Mutating a minibinder against an acyl carrier protein

The target is the acyl carrier protein of Chitinophaga solisilvae, from a family that carries growing fatty acid chains between enzymes.

Target sequence: MKTTSLLLTLVAAFSLLSPKDAGALGSSQENETGNKAMSFSPGVSLTMRSTIEKRAYRIIHEIAAVDYSEIKPEASFVDDLGMDDLDFIEMIMAVEKEFGLEIPDEDAEKFKTVGDLIKYLKEKVE

The starting binder has 65 residues and three helices: QEEEAKAARKARRRAAKAKAKAQGPSKKERERRIKMFLKIYKQFRKNGIDDEDEILDILLDIRSA

Predicted starting complex, target first:
């Protein structure tokens, strides 16, 4: 009689096979180089600007615990989004980590609104 | 273990945030603390202290003192 641990076997096999990269066991492949290196095409600057805003908005959303609809360029971190001093510091740390930047304290203290942060990031990333 | 400690520190900071918001420090005081806390954070980084959760816990203790 086969044991009811068949469920356990199915889960393990399913987990191992779920990665579509099972063919990537030939991992000899994914060097990706054959793929479109279009990520650096003309207009990359505009695409990166859009991504910068989305990445920054996600950080703000997670830290301030507000709906995305409240995250607007004119929204004040303190007054409109209800961020306190610790939330602001946590946001700066997360932004530095996300974008690989170091933001001087004299620059960071000037960020009053979401738009201030976004403008700064776009200037530094470009 | 480490994840539980990290989650507990985050929950503690969130509770302190809700309490501070209910009591309402002035906007001017929040801005002054932001400036002070930014300097302290950068000093920690300069000295090789880069555990973000630990830095935030220290700042929370300073604010609560």
């Amino acid at each position: 009689m086969k044991t009811t641990s068949l469920l356990l076997t199915l889960v393990a096999a399913f987990s191992l096979l779920s990665p579509k990269d099972a063919g990537a066991l030939g991992s000899s492949q994914e060097n990706e180089t054959g793929n479109k290196a279009m990520s650096f095409s003309p207009g990359v600057s505009l695409t990166m600007r859009s991504t910068i805003e989305k990445r920054a908005y996600r950080i703000i959303h997670e830290i301030a615990a507000v709906d995305y609809s409240e995250i607007k360029p004119e929204a004040s971190f303190v007054d409109d989004l209800g961020m306190d001093d610790l939330d602001f510091i946590e946001m700066i740390m997360a932004v530095e980590k996300e974008f690989g930047l170091e933001i001087p304290d004299e620059d960071a203290e000037k960020f009053k609104t979401v738009g201030d942060l976004i403008k700064y990031l776009k200037e530094k990333v470009e | 273990q480490e994840e539980e400690a990290k989650a507990a520190r985050k929950a503690r900071r969130r509770a302190a945030k809700a309490k501070a918001k209910a009591q309402g420090p002035s906007k001017k005081e929040r801005e002054r603390r932001i400036k002070m806390f930014l300097k302290i954070y950068k000093q920690f980084r300069k000295n090789g202290i880069d555990d973000e959760d630990e830095i935030l816990d220290i700042l929370l203790d300073i604010r609560s003192a």

The site is largely helical. The target's Leu86, Phe88, Ile89 and Met93 form a hydrophobic strip among acidic residues, including Asp84, Asp85, Asp87, Glu90, Glu96 and Asp105. The binder meets it mainly with helices 2 and 3. All structures and outcomes here are computed, and none has been tested experimentally. Each mutant is compared with the baseline, the best design up to that point.

The first mutant combines E2S, R9Y and D53Y and is predicted to bind better. Where the binder's Asp53 had no steady contact, Tyr53 in helix 3 lies against the target's Glu90 and hydrogen bonds to it, plausibly a better match than acid near acid. Tyr9 grazes the target, while Ser2 stays free. The pose shifts, and the binder's Lys10 and Arg13 gain salt bridges to the target's Glu90 and Asp84. The credit cannot be divided, and all three mutations enter the baseline.

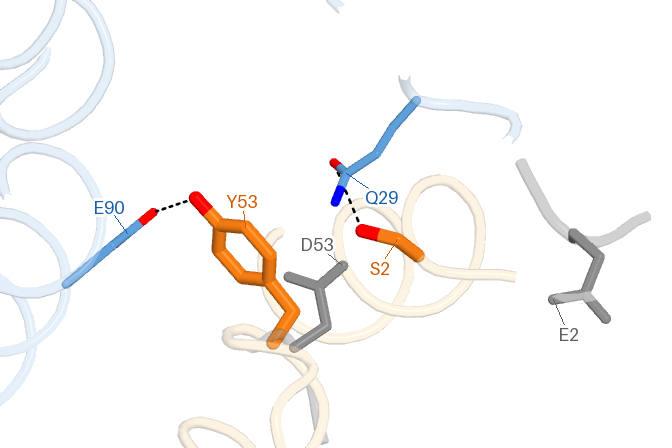
E2S and D53Y with target Gln29 and Glu90, showing old side chains in gray, new ones in orange and target residues in blue. These views use one predicted model apiece and draw its polar contacts as dashes; some don't hold up in repeat predictions, and the text doesn't count them.

With K10P, I34M and R63I, the modelled interaction gets weaker. The binder's Pro10 loses the salt bridge to the target's Glu90, and proline may also disturb helix 1. Ile63 still touches the target's Leu86 but cannot pair with its Asp84 and Asp85. Met34 adds contact with the target's Glu109, but the lost charge pairs probably matter more.

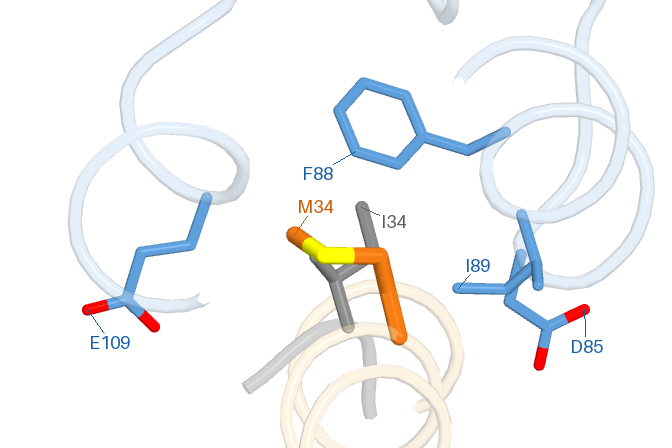
I34M with target Asp85, Phe88, Ile89 and Glu109.

E52N, in helix 3, is predicted to bind better. The binder gives up a salt bridge to the target's Lys97, but Asn52 hydrogen bonds to the backbone of the target's Met93, which the binder's Ile55 now also touches. A shorter, neutral side chain may let the helix settle closer. Asn52 is carried forward.

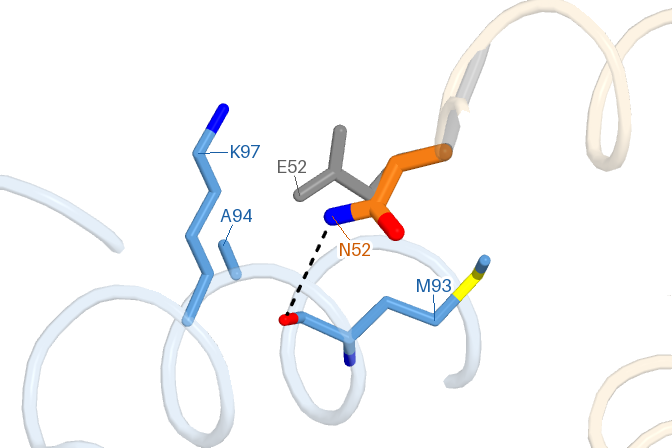
E52N with target Met93, Ala94 and Lys97.

N47Q leaves the modelled interaction about the same. Neither amide at this helix 2 position holds a steady target contact, and the baseline stays.

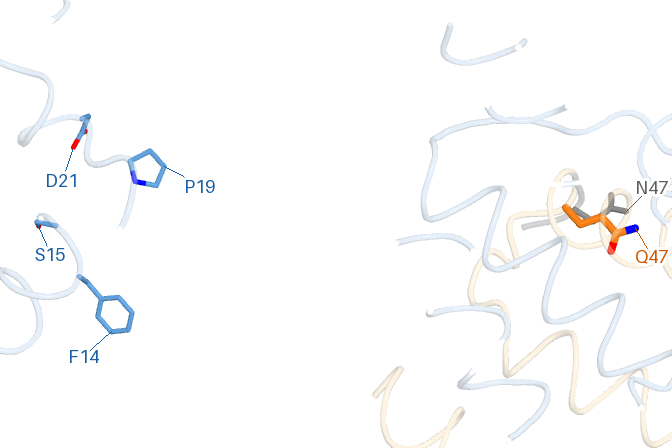
N47Q with target Phe14, Ser15, Pro19 and Asp21.

The mutant carrying K46R and L56V is predicted to bind worse. Binder position 46 makes no lasting contact either way. Leu56 in helix 3, however, spans the target's Ile89, Glu90 and Met93, whereas valine reaches only Glu90. The pose shifts and the binder's Tyr53 loses its hydrogen bond, suggesting that valine is too short.

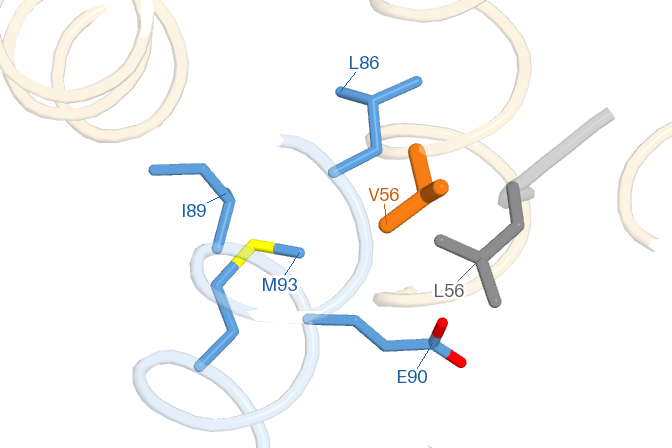
L56V with target Leu86, Ile89, Glu90 and Met93.

R13K makes little difference to predicted binding and is not kept. In helix 1, lysine reproduces arginine's salt bridges to the target's Asp84 and Asp87 and its contact with Leu86.

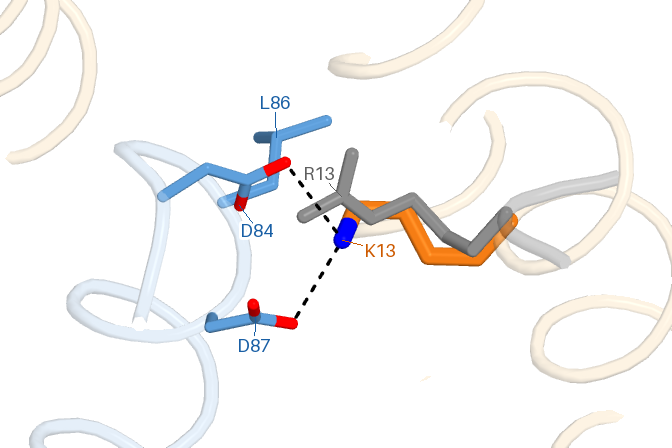
R13K with target Asp84, Leu86 and Asp87.

Y9K weakens the modelled interaction. The binder's Tyr9 only brushes the target's Leu86 and Glu90, but lysine loses even that. The pose moves, breaking the salt bridges from the binder's Lys10 to Glu90 and Arg13 to Asp84. The ring may help position helix 1.

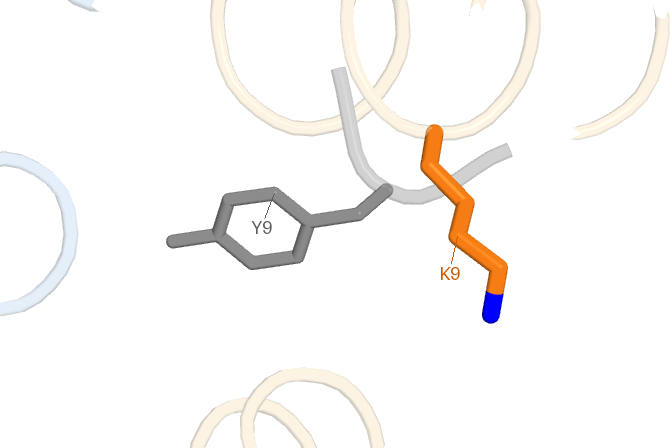
Y9K, with no target residue close enough to draw.

Together, R13H and K42R strengthen the modelled interaction. The binder's His13 trades salt bridges for a hydrogen bond to the target's Asp84 and rests against Leu86 and Asp87. In helix 2, Arg42 keeps lysine's links to the target's Asp105 and Ile103 backbone and adds a salt bridge to Glu96, as its broad guanidinium group can serve several partners. The binder's Asn52 loses its backbone hydrogen bond. Either mutation could drive the gain, and both join the baseline.

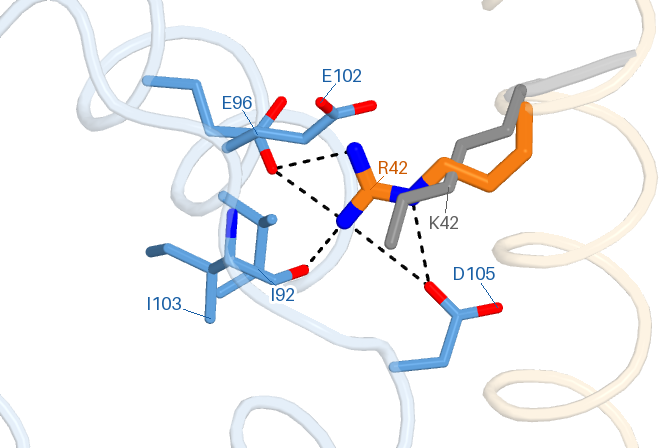
K42R with target Ile92, Glu96, Glu102, Ile103 and Asp105.

Q1N with S64Q is predicted to bind about as well as the baseline, which stands. Both lie near the binder's ends, and the changed side chains give up only Gln1's faint touch on the target's Lys97.

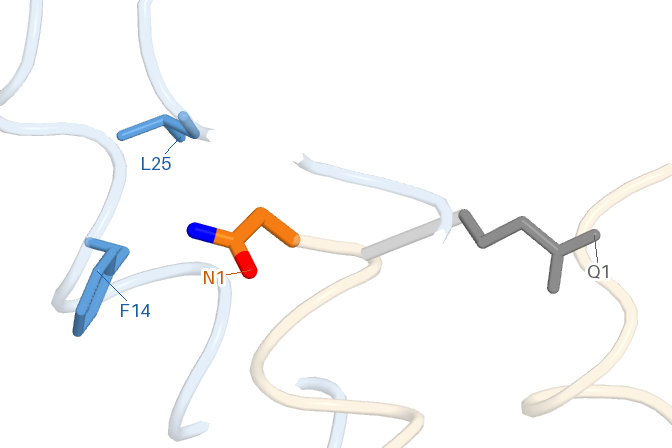
Q1N with target Phe14 and Leu25.

For R33K, the modelled interaction is essentially unchanged. Lysine in helix 2 still lies against the target's Asp85 without arginine's salt bridge, so that pairing seems dispensable. The baseline retains Arg33.

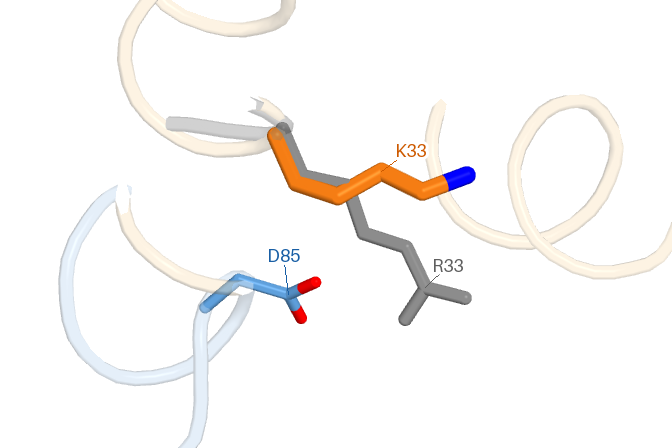
R33K with target Asp85.

R63N is predicted to bind much worse. The binder's Arg63, near the end of helix 3, pairs with the target's Asp84 and Asp85 while lying against Leu86. Short, neutral asparagine only skims Asp85 and Leu86. Alongside the earlier mutant containing Ile63, this suggests that the position needs both reach and positive charge.

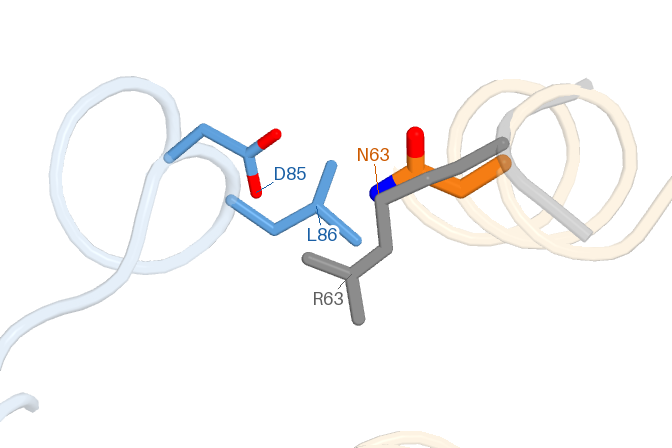
R63N with target Asp85 and Leu86.

The modelled interaction gets weaker with K6E and A20F. Neither helix 1 position engages the target before or after, so the contacts offer little explanation. Making the binder less positive against an acidic partner may contribute.

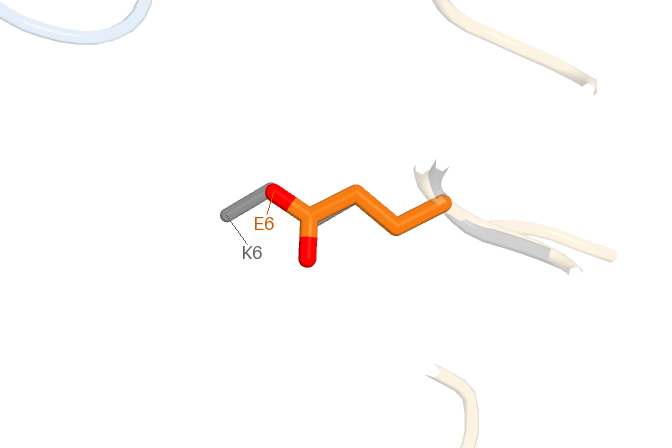
K6E, with no target residue near enough to show.

Combining H13R, R33N and F44L gives a mutant predicted to bind worse. The binder's Arg13 regains salt bridges to the target's Asp84 and Asp87, Asn33 replaces a salt bridge to the target's Asp85 with a hydrogen bond, and position 44 stays off the interface. The cause is unresolved, but restoring charge pairs evidently does not guarantee a gain.

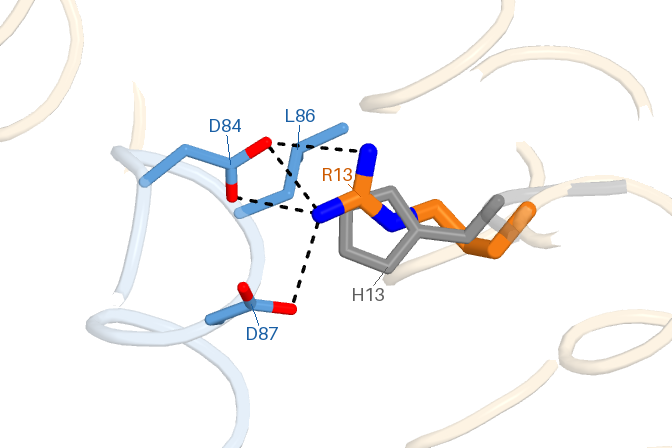
H13R with target Asp84, Leu86 and Asp87.

With D51E and N52V, the modelled interaction gets far weaker, and no reliable pose emerges. In the baseline, the binder's Asp51 sits in a loop without steady target contact, while Asn52 touches the target's Met93. The mutations may disturb the start of helix 3, where aspartate and asparagine often fit well, but there are no new contacts to interpret.

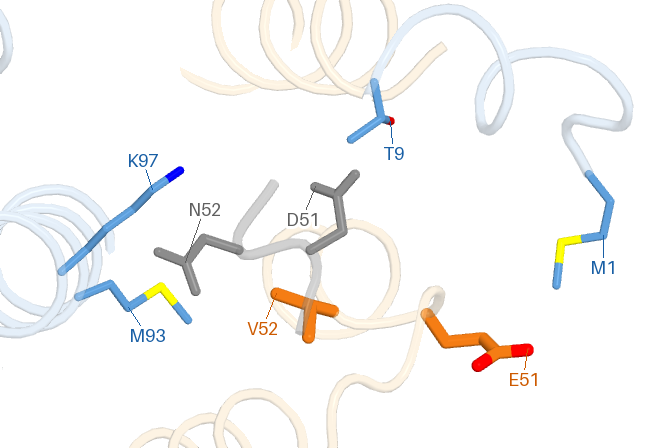
D51E and N52V laid onto the baseline pose, with target Met1, Thr9, Met93 and Lys97.

E4D plus Y53T is predicted to bind worse. Binder position 4 remains free of the target, whereas Thr53 loses both tyrosine's hydrogen bond and its close fit against the target's Glu90, making it the likelier cause.

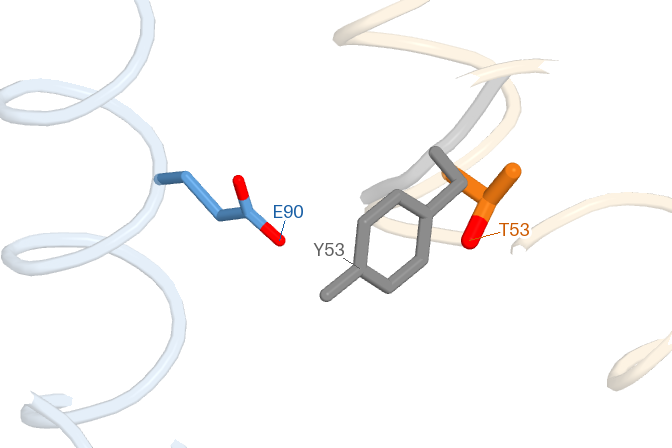
Y53T with target Glu90.

Y53Q alone makes the modelled interaction much weaker. Glutamine can donate hydrogen bonds, yet forms no steady target contact here. The pose shifts, and the binder's Lys10 and His13 lose their polar links to the target's Glu90 and Asp84. Tyrosine's ring and hydroxyl probably help set the whole docking arrangement.

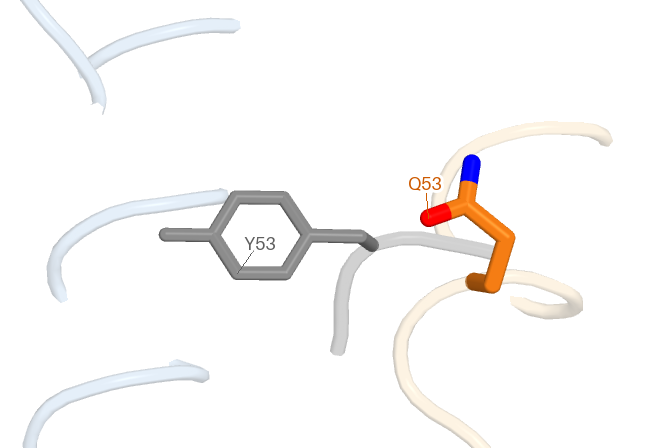
Y53Q, with no target residue within drawing range.

A7E with R30I is predicted to bind worse. In helix 2, Ile30 touches the target's Val78, Asp84 and Asp85 but cannot make arginine's hydrogen bonds to the backbone of Met83 and Asp84. The binder's Glu7 makes no steady contact. Both mutations reduce net positive charge, which may hurt against this acidic surface.

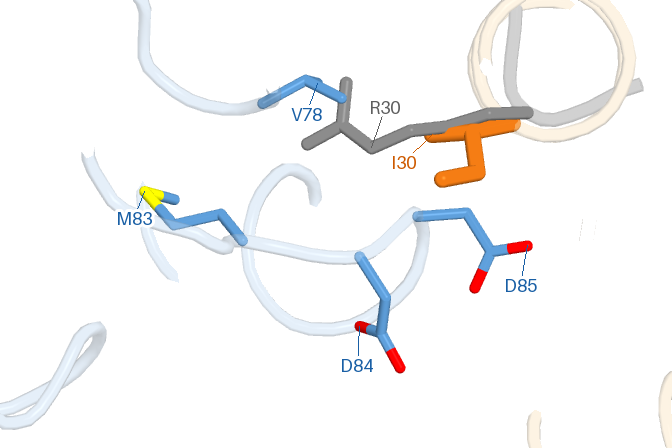
R30I with target Val78, Met83, Asp84 and Asp85.

Y9F, K35R and R42K together leave predicted binding roughly level, so the baseline holds. The binder's Phe9 grazes the target as tyrosine did, and Arg35 keeps lysine's contact with the target's Glu109. Lys42 drops the salt bridge to the target's Glu96 but retains Asp105 and the Ile103 backbone. That extra bridge appears optional in this combination.

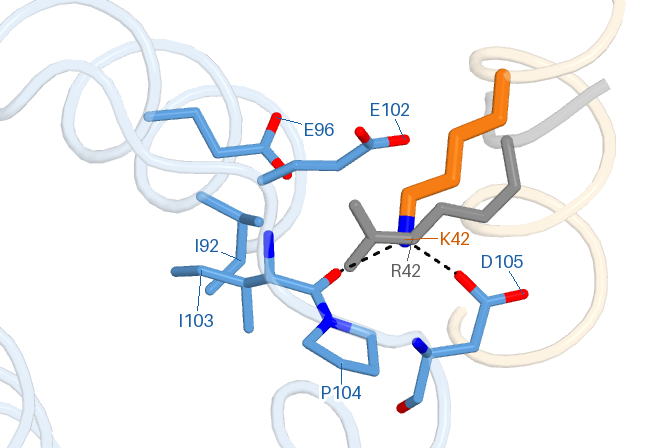
R42K with target Ile92, Glu96, Glu102, Ile103, Pro104 and Asp105.

The mutant with Y41W and L56N is predicted to bind far worse, and its placement is too uncertain to read contacts from. In the baseline, the binder's Tyr41 and Leu56 both cover the target's Met93, and Tyr41 hydrogen bonds to the target's Glu96. Tryptophan may crowd this area, and asparagine may be too polar for it, but their effects cannot be separated.

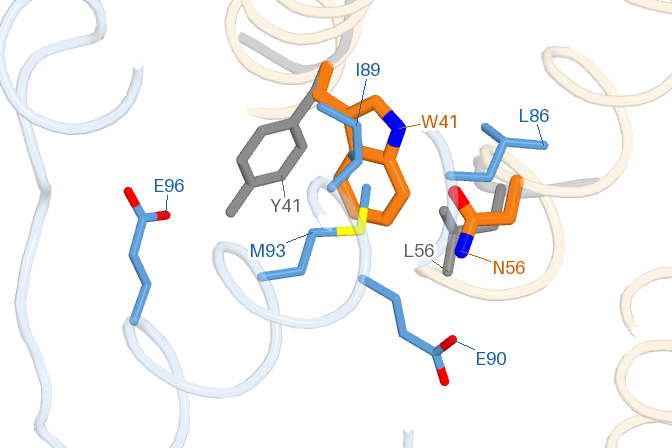
Y41W and L56N laid onto the baseline pose, with target Leu86, Ile89, Glu90, Met93 and Glu96.

The best design carries E2S, R9Y, R13H, K42R, E52N and D53Y. It has a confidently modelled interface and is predicted to bind far better than the starting binder.

Final sequence: QSEEAKAAYKARHRAAKAKAKAQGPSKKERERRIKMFLKIYRQFRKNGIDDNYEILDILLDIRSA

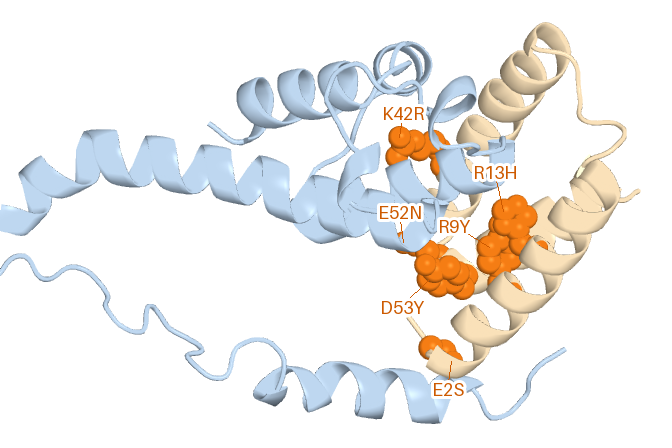
The final complex, with the target pale blue, the binder pale orange and side chains that differ from the start as orange spheres.

The predictions favor a hydrophobic center bordered by basic and hydrogen-bonding side chains. The binder's Ile34, Phe37, Leu38, Tyr41, Ile55, Leu56, Leu59 and Leu60 cover the target's hydrophobic strip, though none was mutated alone. The clearest preferences are tyrosine at binder position 53, against the target's Glu90, and arginine at 63, against its Asp84 and Asp85. An aromatic ring at binder position 9 and asparagine at 52 are also favored. Around the edge, the binder's Lys10, His13, Lys17 and Arg30 meet the acidic stretch from the target's Asp84 to Glu90, while a basic residue at 42 reaches the target's Asp105 and Ile103 backbone.

Swaps between lysine and arginine appear tolerated at binder positions 13, 33, 35 and 42. The predictions argue against replacing Tyr53 or Arg63 with smaller neutral residues and, less directly because mutations came together, against shortening Leu56, altering the turn into helix 3, or adding acidic residues to helix 1.